The target is an AlpA family transcriptional regulator from Rhodanobacteraceae.

Target sequence: MTACTEATVGTPAHDRIVSFPELKKDWGIRFSRVHLARLEKAGRFPRRLCLGHGTVGWLTSELAQYLASHAAARSEVAV

Starting antibody Fv, numbered sequentially along each chain: VH: EVQLVESGGGLVQPGGSLRLSCAASGFNVGNYKISWVRQAPGKGLEWVASIVLYINRIDYADSVKGRFTISADTSKNTAYLQMNSLRAEDTAVYYCARESHDLQADDLWGQGTLVTVSS VL: DIQMTQSPSSLSASVGDRVTITCRASQDIYDDLAWYQQKPGKAPKLLIYSASSLYSGVPSRFSGSGSGTDFTLTISSLQPEDFATYYCQQIAAIPFTFGQGTKVEIK

Predicted starting complex, target first:
């Protein structure tokens, strides 16, 4: 009986899981774990994906949309 | 010129359906949290549902979950509340509201649309 | 669900009076609290966000204080246009619950 194959060689189709350390390092999102949890409970941040065995993170596509939307809203206010 | 305008309220029988619209001007609904808040006659405010398109989040109050569906159409710059299986206790003025990114509070409200559920 | 208990449910006051309205959360909501004013037949208007921050265009006689579970809205000198119903709302966790409201009436 074969368990799930976990051989990921390349990047998935333009989406991957971003871990908490990667939020700071690669995305510049410097919220604390506590603040992220609060934002998620308040419906203000993308829901984290839980892959099991303690593996959690956020989709790159949703983080990109999150940042793009904030940038767009800044432009609307400025005008 | 920044505003929200609700429409679609009216009289409906119990078990009926109604669709409310919340048309936005002066900003793009896809970039903000849009909420529906209702107020029964002579009563206080009750949050009903919220949509945050840019993070793919939709949330409902337990009292409406499974019966109401919130959605938004960015091409029409309009949010919607589809209300099915209506009950007498759903009778209220329904407001839509927008939350600014920095405030964590609804800084823009429509004038509301009345929904009456009665035999 | 986080319950918001607002008191008093109504009060009578004269122009010039200092008015204090309290709101208590059933659990810690940090500073994730807003205050709204509503006049009959009108939509609510935002007064205070983040427990103590005054919304743009709101007169400085309005102030908010508190964090955690106990919050207060104060009107330092009541004006004729301030006779309305006031609501607190927590926005720390879904569902976003309101207090029951406080009606401020002219004496």
């Amino acid at each position: 009986m074969t368990a799930c194959t976990e051989a990921t060689v390349g990047t998935p189709a333009h989406d991957r899981i971003v871990s908490f350390p990667e939020l700071k390092k690669d995305w510049g999102i410097r919220f604390s774990r506590v603040h992220l949890a609060r934002l998620e409970k308040a419906g203000r941040f993308p829901r984290r994906l839980c892959l099991g065995h303690g593996t959690v993170g956020w989709l790159t596509s949703e983080l990109a949309q999150y940042l793009a939307s904030h940038a767009a809203a800044r432009s609307e206010v400025a005008v | 010129e920044v505003q929200l305008v609700e429409s679609g309220g009216g009289l409906v029988q119990p078990g009926g359906s109604l669709r409310l619209s919340c048309a936005a001007s002066g900003f793009n609904v896809g970039n903000y949290k849009i909420s529906w808040v209702r107020q029964a006659p002579g009563k206080g405010l009750e949050w009903v549902a919220s949509i945050v398109l840019y993070i793919n989040r939709i949330d409902y109050a337990d009292s409406v979950k499974g019966r109401f569906t919130i959605s938004a159409d960015t091409s029409k710059n309009t949010a919607y509340l589809q209300m099915n299986s209506l009950r007498a206790e759903d009778t209220a003025v329904y407001y839509c509201a927008r939350e600014s990114h920095d405030l964590q509070a609804d800084d823009l409200w429509g004038q509301g649309t009345l929904v009456t559920v009665s035999s | 669900d986080i319950q918001m208990t607002q008191s008093p449910s109504s009060l009578s006051a004269s122009v010039g009076d200092r008015v204090t309205i309290t709101c208590r959360a059933s659990q810690d909501i940090y500073d994730d609290l807003a205050w709204y004013q509503q006049k009959p037949g009108k939509a609510p208007k935002l007064l205070i966000y983040s427990a103590s921050s005054l919304y743009s265009g709101v007169p400085s006689r309005f102030s908010g204080s508190g964090s955690g579970t106990d919050f207060t809205l104060t009107i330092s000198s009541l004006q004729p246009e301030d006779f309305a119903t006031y609501y607190c709302q927590q926005i720390a966790a879904i569902p976003f619950t309101f207090g029951q409201g406080t009606k401020v009436e002219i004496k």

All structures and verdicts on binding here come from computed predictions of the interface, not from measurement.

Q: In the starting design, heavy-chain Tyr54 in CDR-H2 rests against target Tyr66, Ser69 and His70, while light-chain Ala92 in CDR-L3 only grazes target Arg38, Lys41 and Ala42. What does heavy-chain p.Tyr54Phe/light-chain p.Ala92Gly do?

A: Predicted affinity is about the same, so the starting design remains the current lead. Phe54 keeps the old contacts and adds target Gln65, and Gly92 stays marginal. The aromatic ring probably matters more than its hydroxyl.

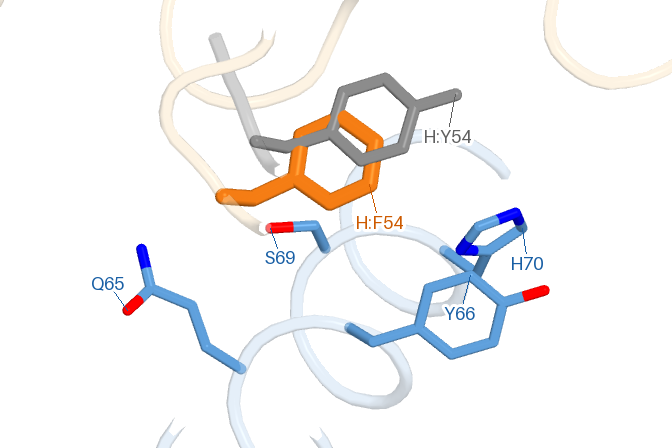
Heavy-chain p.Tyr54Phe beside target Gln65, Tyr66, Ser69 and His70, with the old side chain gray, the new one orange and target residues blue. Each close-up shows one of several predicted models, with close polar atoms joined by dashes; the text follows the consensus of the predictions, so the two can differ.

Q: Heavy-chain Tyr32 in CDR-H1 hydrogen-bonds to target Glu76, and heavy-chain Asn56 in CDR-H2 to target Glu62. How does p.Tyr32Arg/p.Asn56Ser fare?

A: The pair is predicted to be tolerated, without displacing the current lead. Arg32 forms a salt bridge with Glu76, while Ser56 touches Glu62 without a hydrogen bond. A gain and a loss may cancel, or neither may matter much.

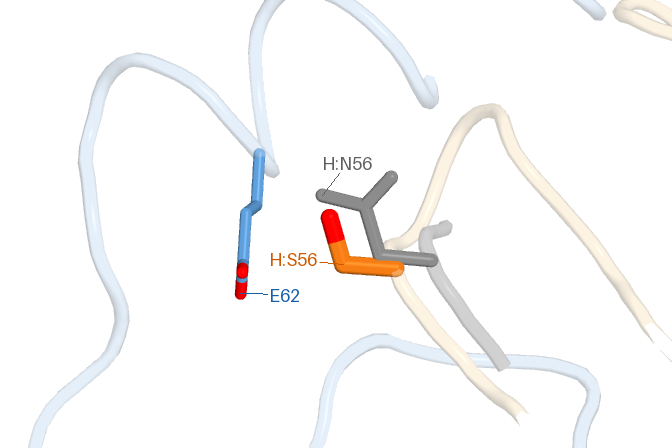
Heavy-chain p.Asn56Ser next to target Glu62.

Q: What happens with heavy-chain p.Tyr54Phe alone, at the ring lying against target Tyr66, Ser69 and His70?

A: By the model, this variant is about as likely to bind as the current lead, which stays. Phe54 meets the same residues, and the backbone of light-chain Ile91 gains a hydrogen bond to target Arg44. The hydroxyl appears dispensable.

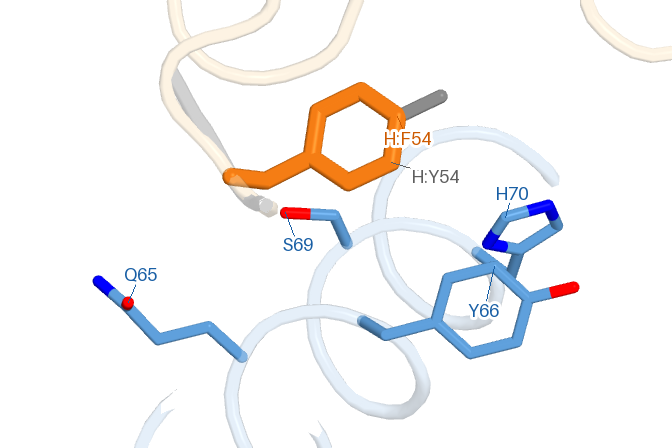
Heavy-chain p.Tyr54Phe with target Gln65, Tyr66, Ser69 and His70, the old binder overlaid on the new pose.

Q: Heavy-chain Tyr54 covers that same helical patch, and light-chain Tyr30 in CDR-L1 leans on target Arg38. What follows from heavy-chain p.Tyr54Ile/light-chain p.Tyr30Asn?

A: Predicted affinity is lower, and the variant is dropped. The model cannot place it reliably, so its contacts are unknown. Losing a broad aromatic face at either site could be responsible.

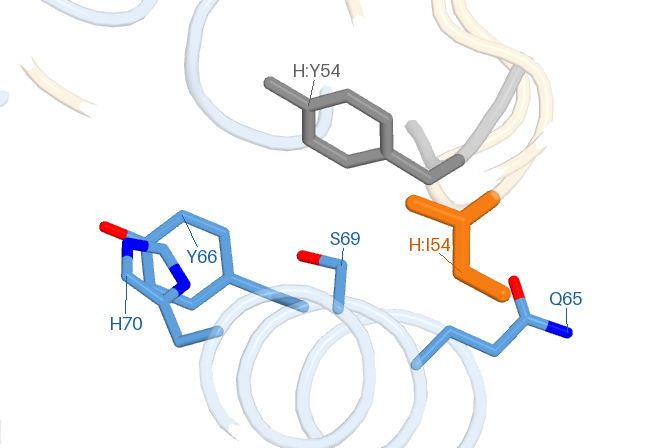
Heavy-chain p.Tyr54Ile with target Gln65, Tyr66, Ser69 and His70.

Q: Heavy-chain Ile55 in CDR-H2 sits against target Arg44, Phe45, Pro46 and Tyr66. Heavy-chain His101 in CDR-H3 hydrogen-bonds to target His70 and lies against it and Ala73. What is the effect of p.Ile55Val/p.His101Lys?

A: The pair is predicted to be advantageous and becomes the current lead. Val55 keeps Phe45, Pro46 and Tyr66 but lets go of Arg44. Lys101 still lies along His70 and Ala73 and now hydrogen-bonds to target Ser69. Valine may fit the hydrophobic patch more easily, and lysine offers both a greasy stem and a polar tip, but neither change can be credited alone.

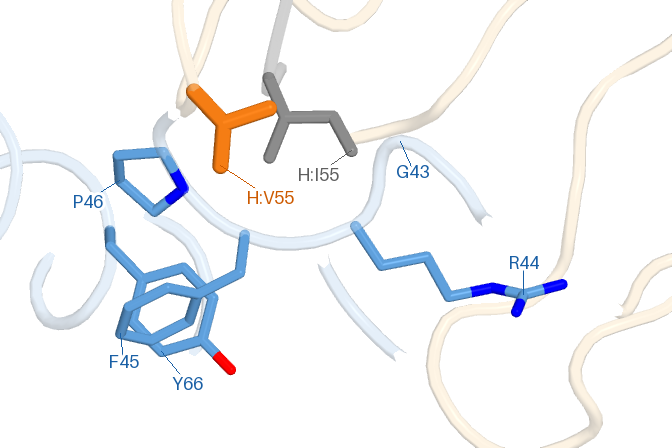
Heavy-chain p.Ile55Val among target Gly43, Arg44, Phe45, Pro46 and Tyr66.

Q: Heavy-chain Arg57 in CDR-H2 hydrogen-bonds to the backbone of target Glu40 and rests against target Arg47, despite their like charges. How does p.Arg57Leu compare?

A: It is predicted to be severely damaging and is discarded. No dependable pose emerges. Leucine removes the like-charge pairing but cannot reach out and donate a hydrogen bond, suggesting that the backbone contact outweighs any repulsion.

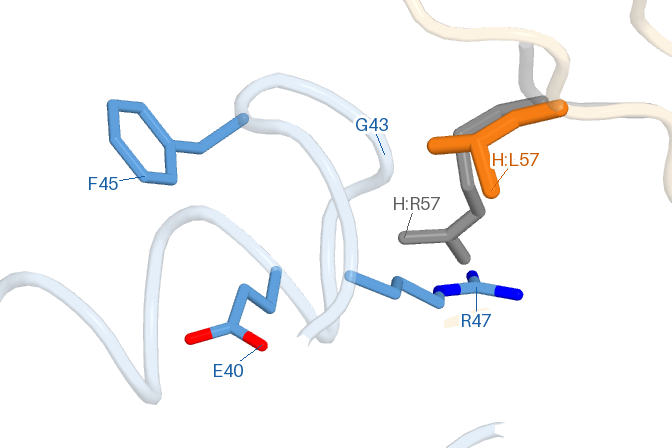
Heavy-chain p.Arg57Leu with target Glu40, Gly43, Phe45 and Arg47.

Q: Heavy-chain Tyr54 still meets target Tyr66, Ser69 and His70, while light-chain Tyr55 in CDR-L2 just brushes target Val79. What does heavy-chain p.Tyr54Trp/light-chain p.Tyr55Phe bring?

A: By the model, the variant is less likely to bind, so the current lead stands. Its placement is uncertain. Tryptophan may be too bulky for a site that accepts phenylalanine, though the light-chain change cannot be excluded.

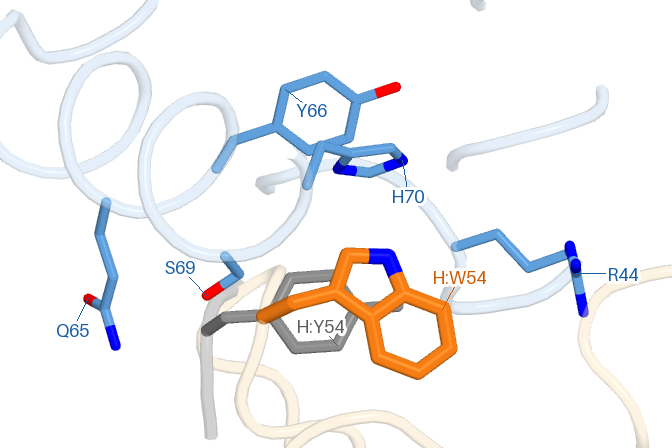
Heavy-chain p.Tyr54Trp with target Arg44, Gln65, Tyr66, Ser69 and His70.

Q: Heavy-chain Phe27 in CDR-H1 makes only glancing contact with target Glu76. What comes of p.Phe27Tyr?

A: Predicted affinity hardly moves, and the change is not kept. Tyr27 is just as peripheral, and its hydroxyl apparently finds no partner on the target.

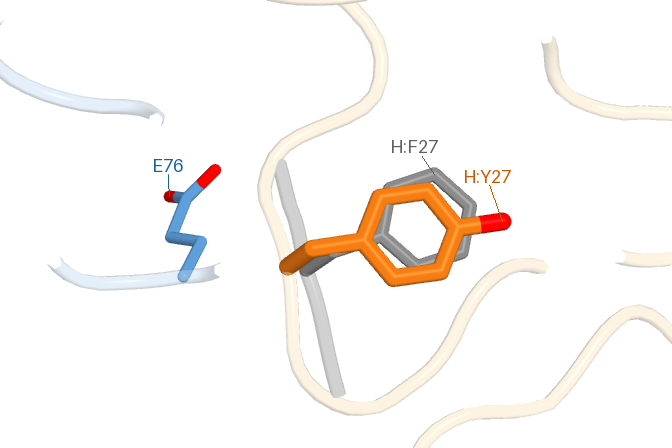
Heavy-chain p.Phe27Tyr near target Glu76.

Q: Light-chain Tyr30 lies against target Arg38. How is p.Tyr30Phe received?

A: It is predicted to be tolerated, leaving the current lead in place. Phe30 keeps the Arg38 contact, which probably relies on the ring rather than the hydroxyl.

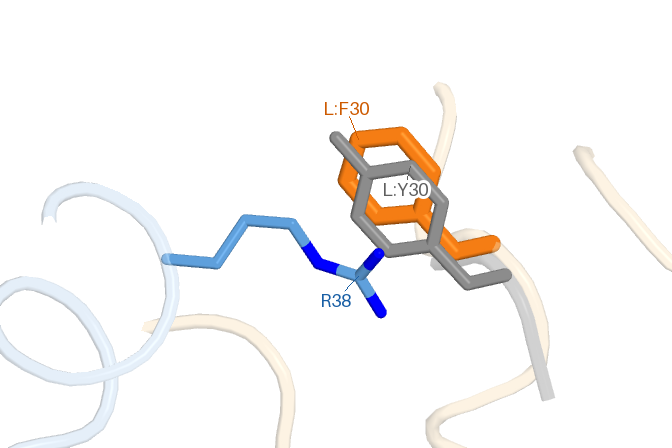
Light-chain p.Tyr30Phe beside target Arg38.

Q: Heavy-chain Lys33 in CDR-H1 holds a positive charge close to target Arg44, and heavy-chain Gln104 in CDR-H3 touches that arginine. What results from p.Lys33Met/p.Gln104Tyr?

A: Predicted affinity is higher, making this the current lead. Met33 lightly touches target Ala42, Gly43 and Arg44, while Tyr104 spans target Leu39 and Arg44. Relief of repulsion and broader aromatic contact are both plausible reasons, and this variant does not separate them.

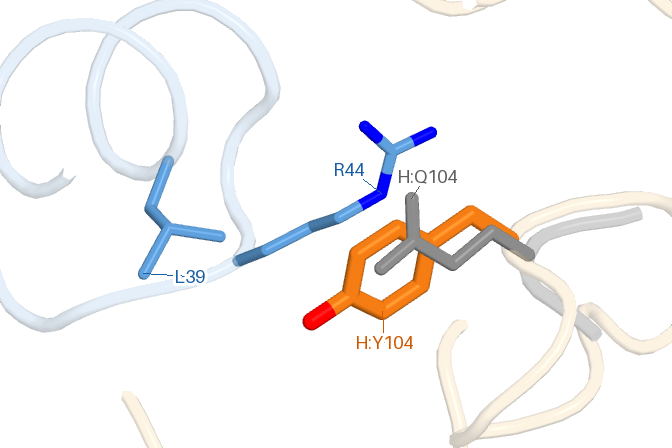
Heavy-chain p.Gln104Tyr beside target Leu39 and Arg44.

Q: Light-chain Ile94 in CDR-L3 shares a backbone-to-backbone hydrogen bond with target Lys41 and touches target Ala42. What does p.Ile94Trp do?

A: The model finds this variant more likely to bind, and it takes over as the current lead. Trp94 retains both contacts and extends over target Gly43. Heavy-chain Arg57 gains a hydrogen bond to the backbone of target Phe45, and light-chain Ala93 meets Lys41, although heavy-chain Asp59 loses its salt bridge with target Arg47. Small alanine and glycine probably leave a surface that a large flat ring covers well.

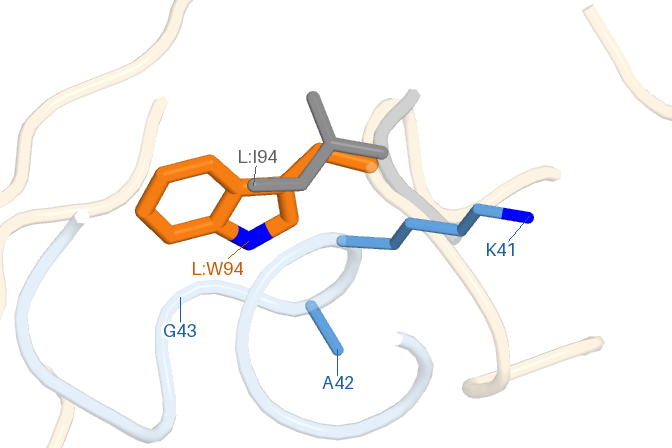
Light-chain p.Ile94Trp with target Lys41, Ala42 and Gly43.

Q: Heavy-chain Tyr54 touches target Tyr66, Ser69 and His70 in this lead too. How does p.Tyr54Phe behave here?

A: Predicted affinity is essentially level, and tyrosine is retained. Phe54 holds Tyr66 and Ser69 but loses His70, and heavy-chain Asn31 gives up a hydrogen bond to target Glu76. Neither lost contact seems essential.

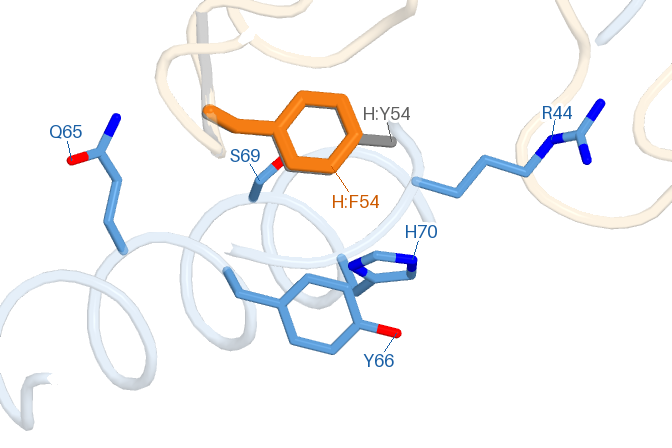
Heavy-chain p.Tyr54Phe with target Arg44, Gln65, Tyr66, Ser69 and His70.

Q: Heavy-chain Asn56 hydrogen-bonds to target Glu62. Heavy-chain Arg57 bonds to the backbone of target Glu40 and Phe45 and lies against Gly43 and Arg47. What about p.Asn56Tyr/p.Arg57Val?

A: Predicted affinity is far lower, and the variant is set aside. It cannot be positioned with confidence. Like leucine, valine cannot supply arginine's hydrogen bonds, which is the likely cause, though bulky Tyr56 may contribute.

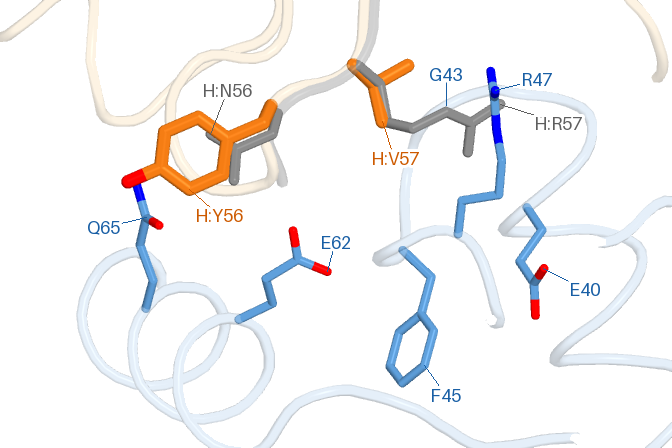
Heavy-chain p.Asn56Tyr/p.Arg57Val with target Glu40, Gly43, Phe45, Arg47, Glu62 and Gln65, the variant overlaid on the earlier design's pose.

Q: In CDR-H1, heavy-chain Asn28 hydrogen-bonds through its backbone to target Glu76, which heavy-chain Tyr32 both touches and hydrogen-bonds to. How does p.Asn28Ser/p.Tyr32Phe turn out?

A: The pair is predicted to be tolerated but is not carried forward. Ser28 preserves the backbone bond, and Phe32 touches Glu76 without bonding to it. Heavy-chain Asn31 loses a backbone hydrogen bond to target Ser69. These polar contacts seem to contribute little.

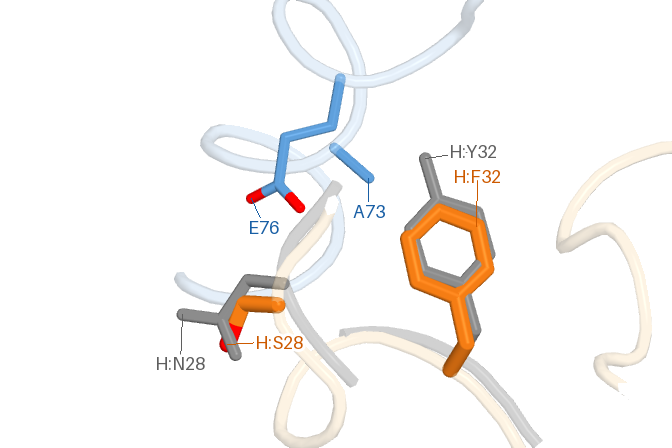
Heavy-chain p.Asn28Ser/p.Tyr32Phe with target Ala73 and Glu76.

Q: Heavy-chain Val52 in CDR-H2 only skims target Gly43. What is the consequence of p.Val52Ala?

A: The change is predicted to be advantageous, and the variant becomes the current lead. Ala52 remains marginal, but heavy-chain Met33 now settles against Gly43 and heavy-chain Tyr104 gains a backbone hydrogen bond to target Arg44. Meanwhile, heavy-chain Asn31 loses its hydrogen bonds to target Ser69, and heavy-chain Tyr54 leaves target His70. The benefit is probably indirect, with a smaller side chain letting its neighbors sit closer to the target loop.

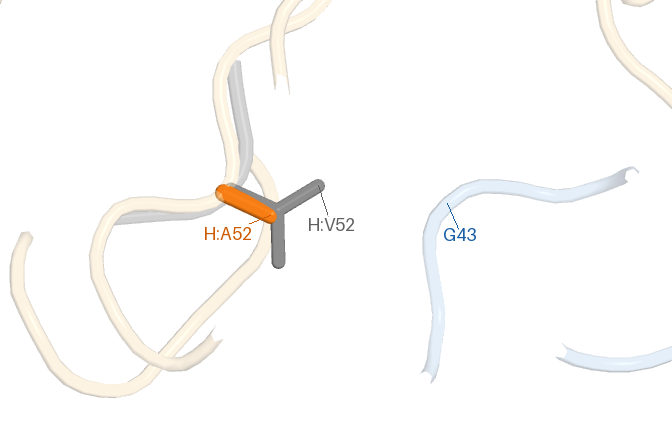
Heavy-chain p.Val52Ala near target Gly43.

This variant is the best overall, with a confidently modelled interface and much higher predicted affinity than the start. It carries heavy-chain p.Lys33Met/p.Val52Ala/p.Ile55Val/p.His101Lys/p.Gln104Tyr and light-chain p.Ile94Trp.

Final sequence: VH: EVQLVESGGGLVQPGGSLRLSCAASGFNVGNYMISWVRQAPGKGLEWVASIALYVNRIDYADSVKGRFTISADTSKNTAYLQMNSLRAEDTAVYYCARESKDLYADDLWGQGTLVTVSS VL: DIQMTQSPSSLSASVGDRVTITCRASQDIYDDLAWYQQKPGKAPKLLIYSASSLYSGVPSRFSGSGSGTDFTLTISSLQPEDFATYYCQQIAAWPFTFGQGTKVEIK

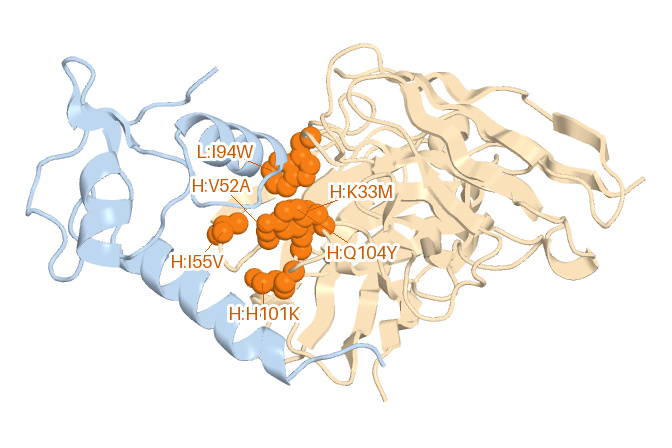
The whole final complex, with the target pale blue, the binder pale orange and side chains that differ from the start as orange spheres.

The predictions favor a binder that closely covers the target from Arg38 to Arg47. The clearest preference is for heavy-chain Arg57, which donates hydrogen bonds to the target backbone at Glu40 and Phase-neighboring Phe45. Target Ala42 and Gly43 suit a large ring at light-chain 94, with a small residue at heavy-chain 52 nearby. Around target Arg44, the favored design keeps the salt bridge from heavy-chain Glu99 and combines neutral Met33 with aromatic Tyr104 on the same chain.

Elsewhere, the predictions favor tyrosine or phenylalanine at heavy-chain 54 against target Tyr66 and Ser69, and at light-chain 30 against target Arg38. They also favor compact, hydrophobic heavy-chain Val55 on target Phe45 and Pro46, together with heavy-chain Lys101 along target Ser69, His70 and Ala73. Contacts with target Glu76 accept several substitutions without predicted gain.

Above all, the predictions argue against an aliphatic replacement for heavy-chain Arg57. Isoleucine or tryptophan at heavy-chain 54 and asparagine at light-chain 30 also warrant caution, though each appears only alongside another change.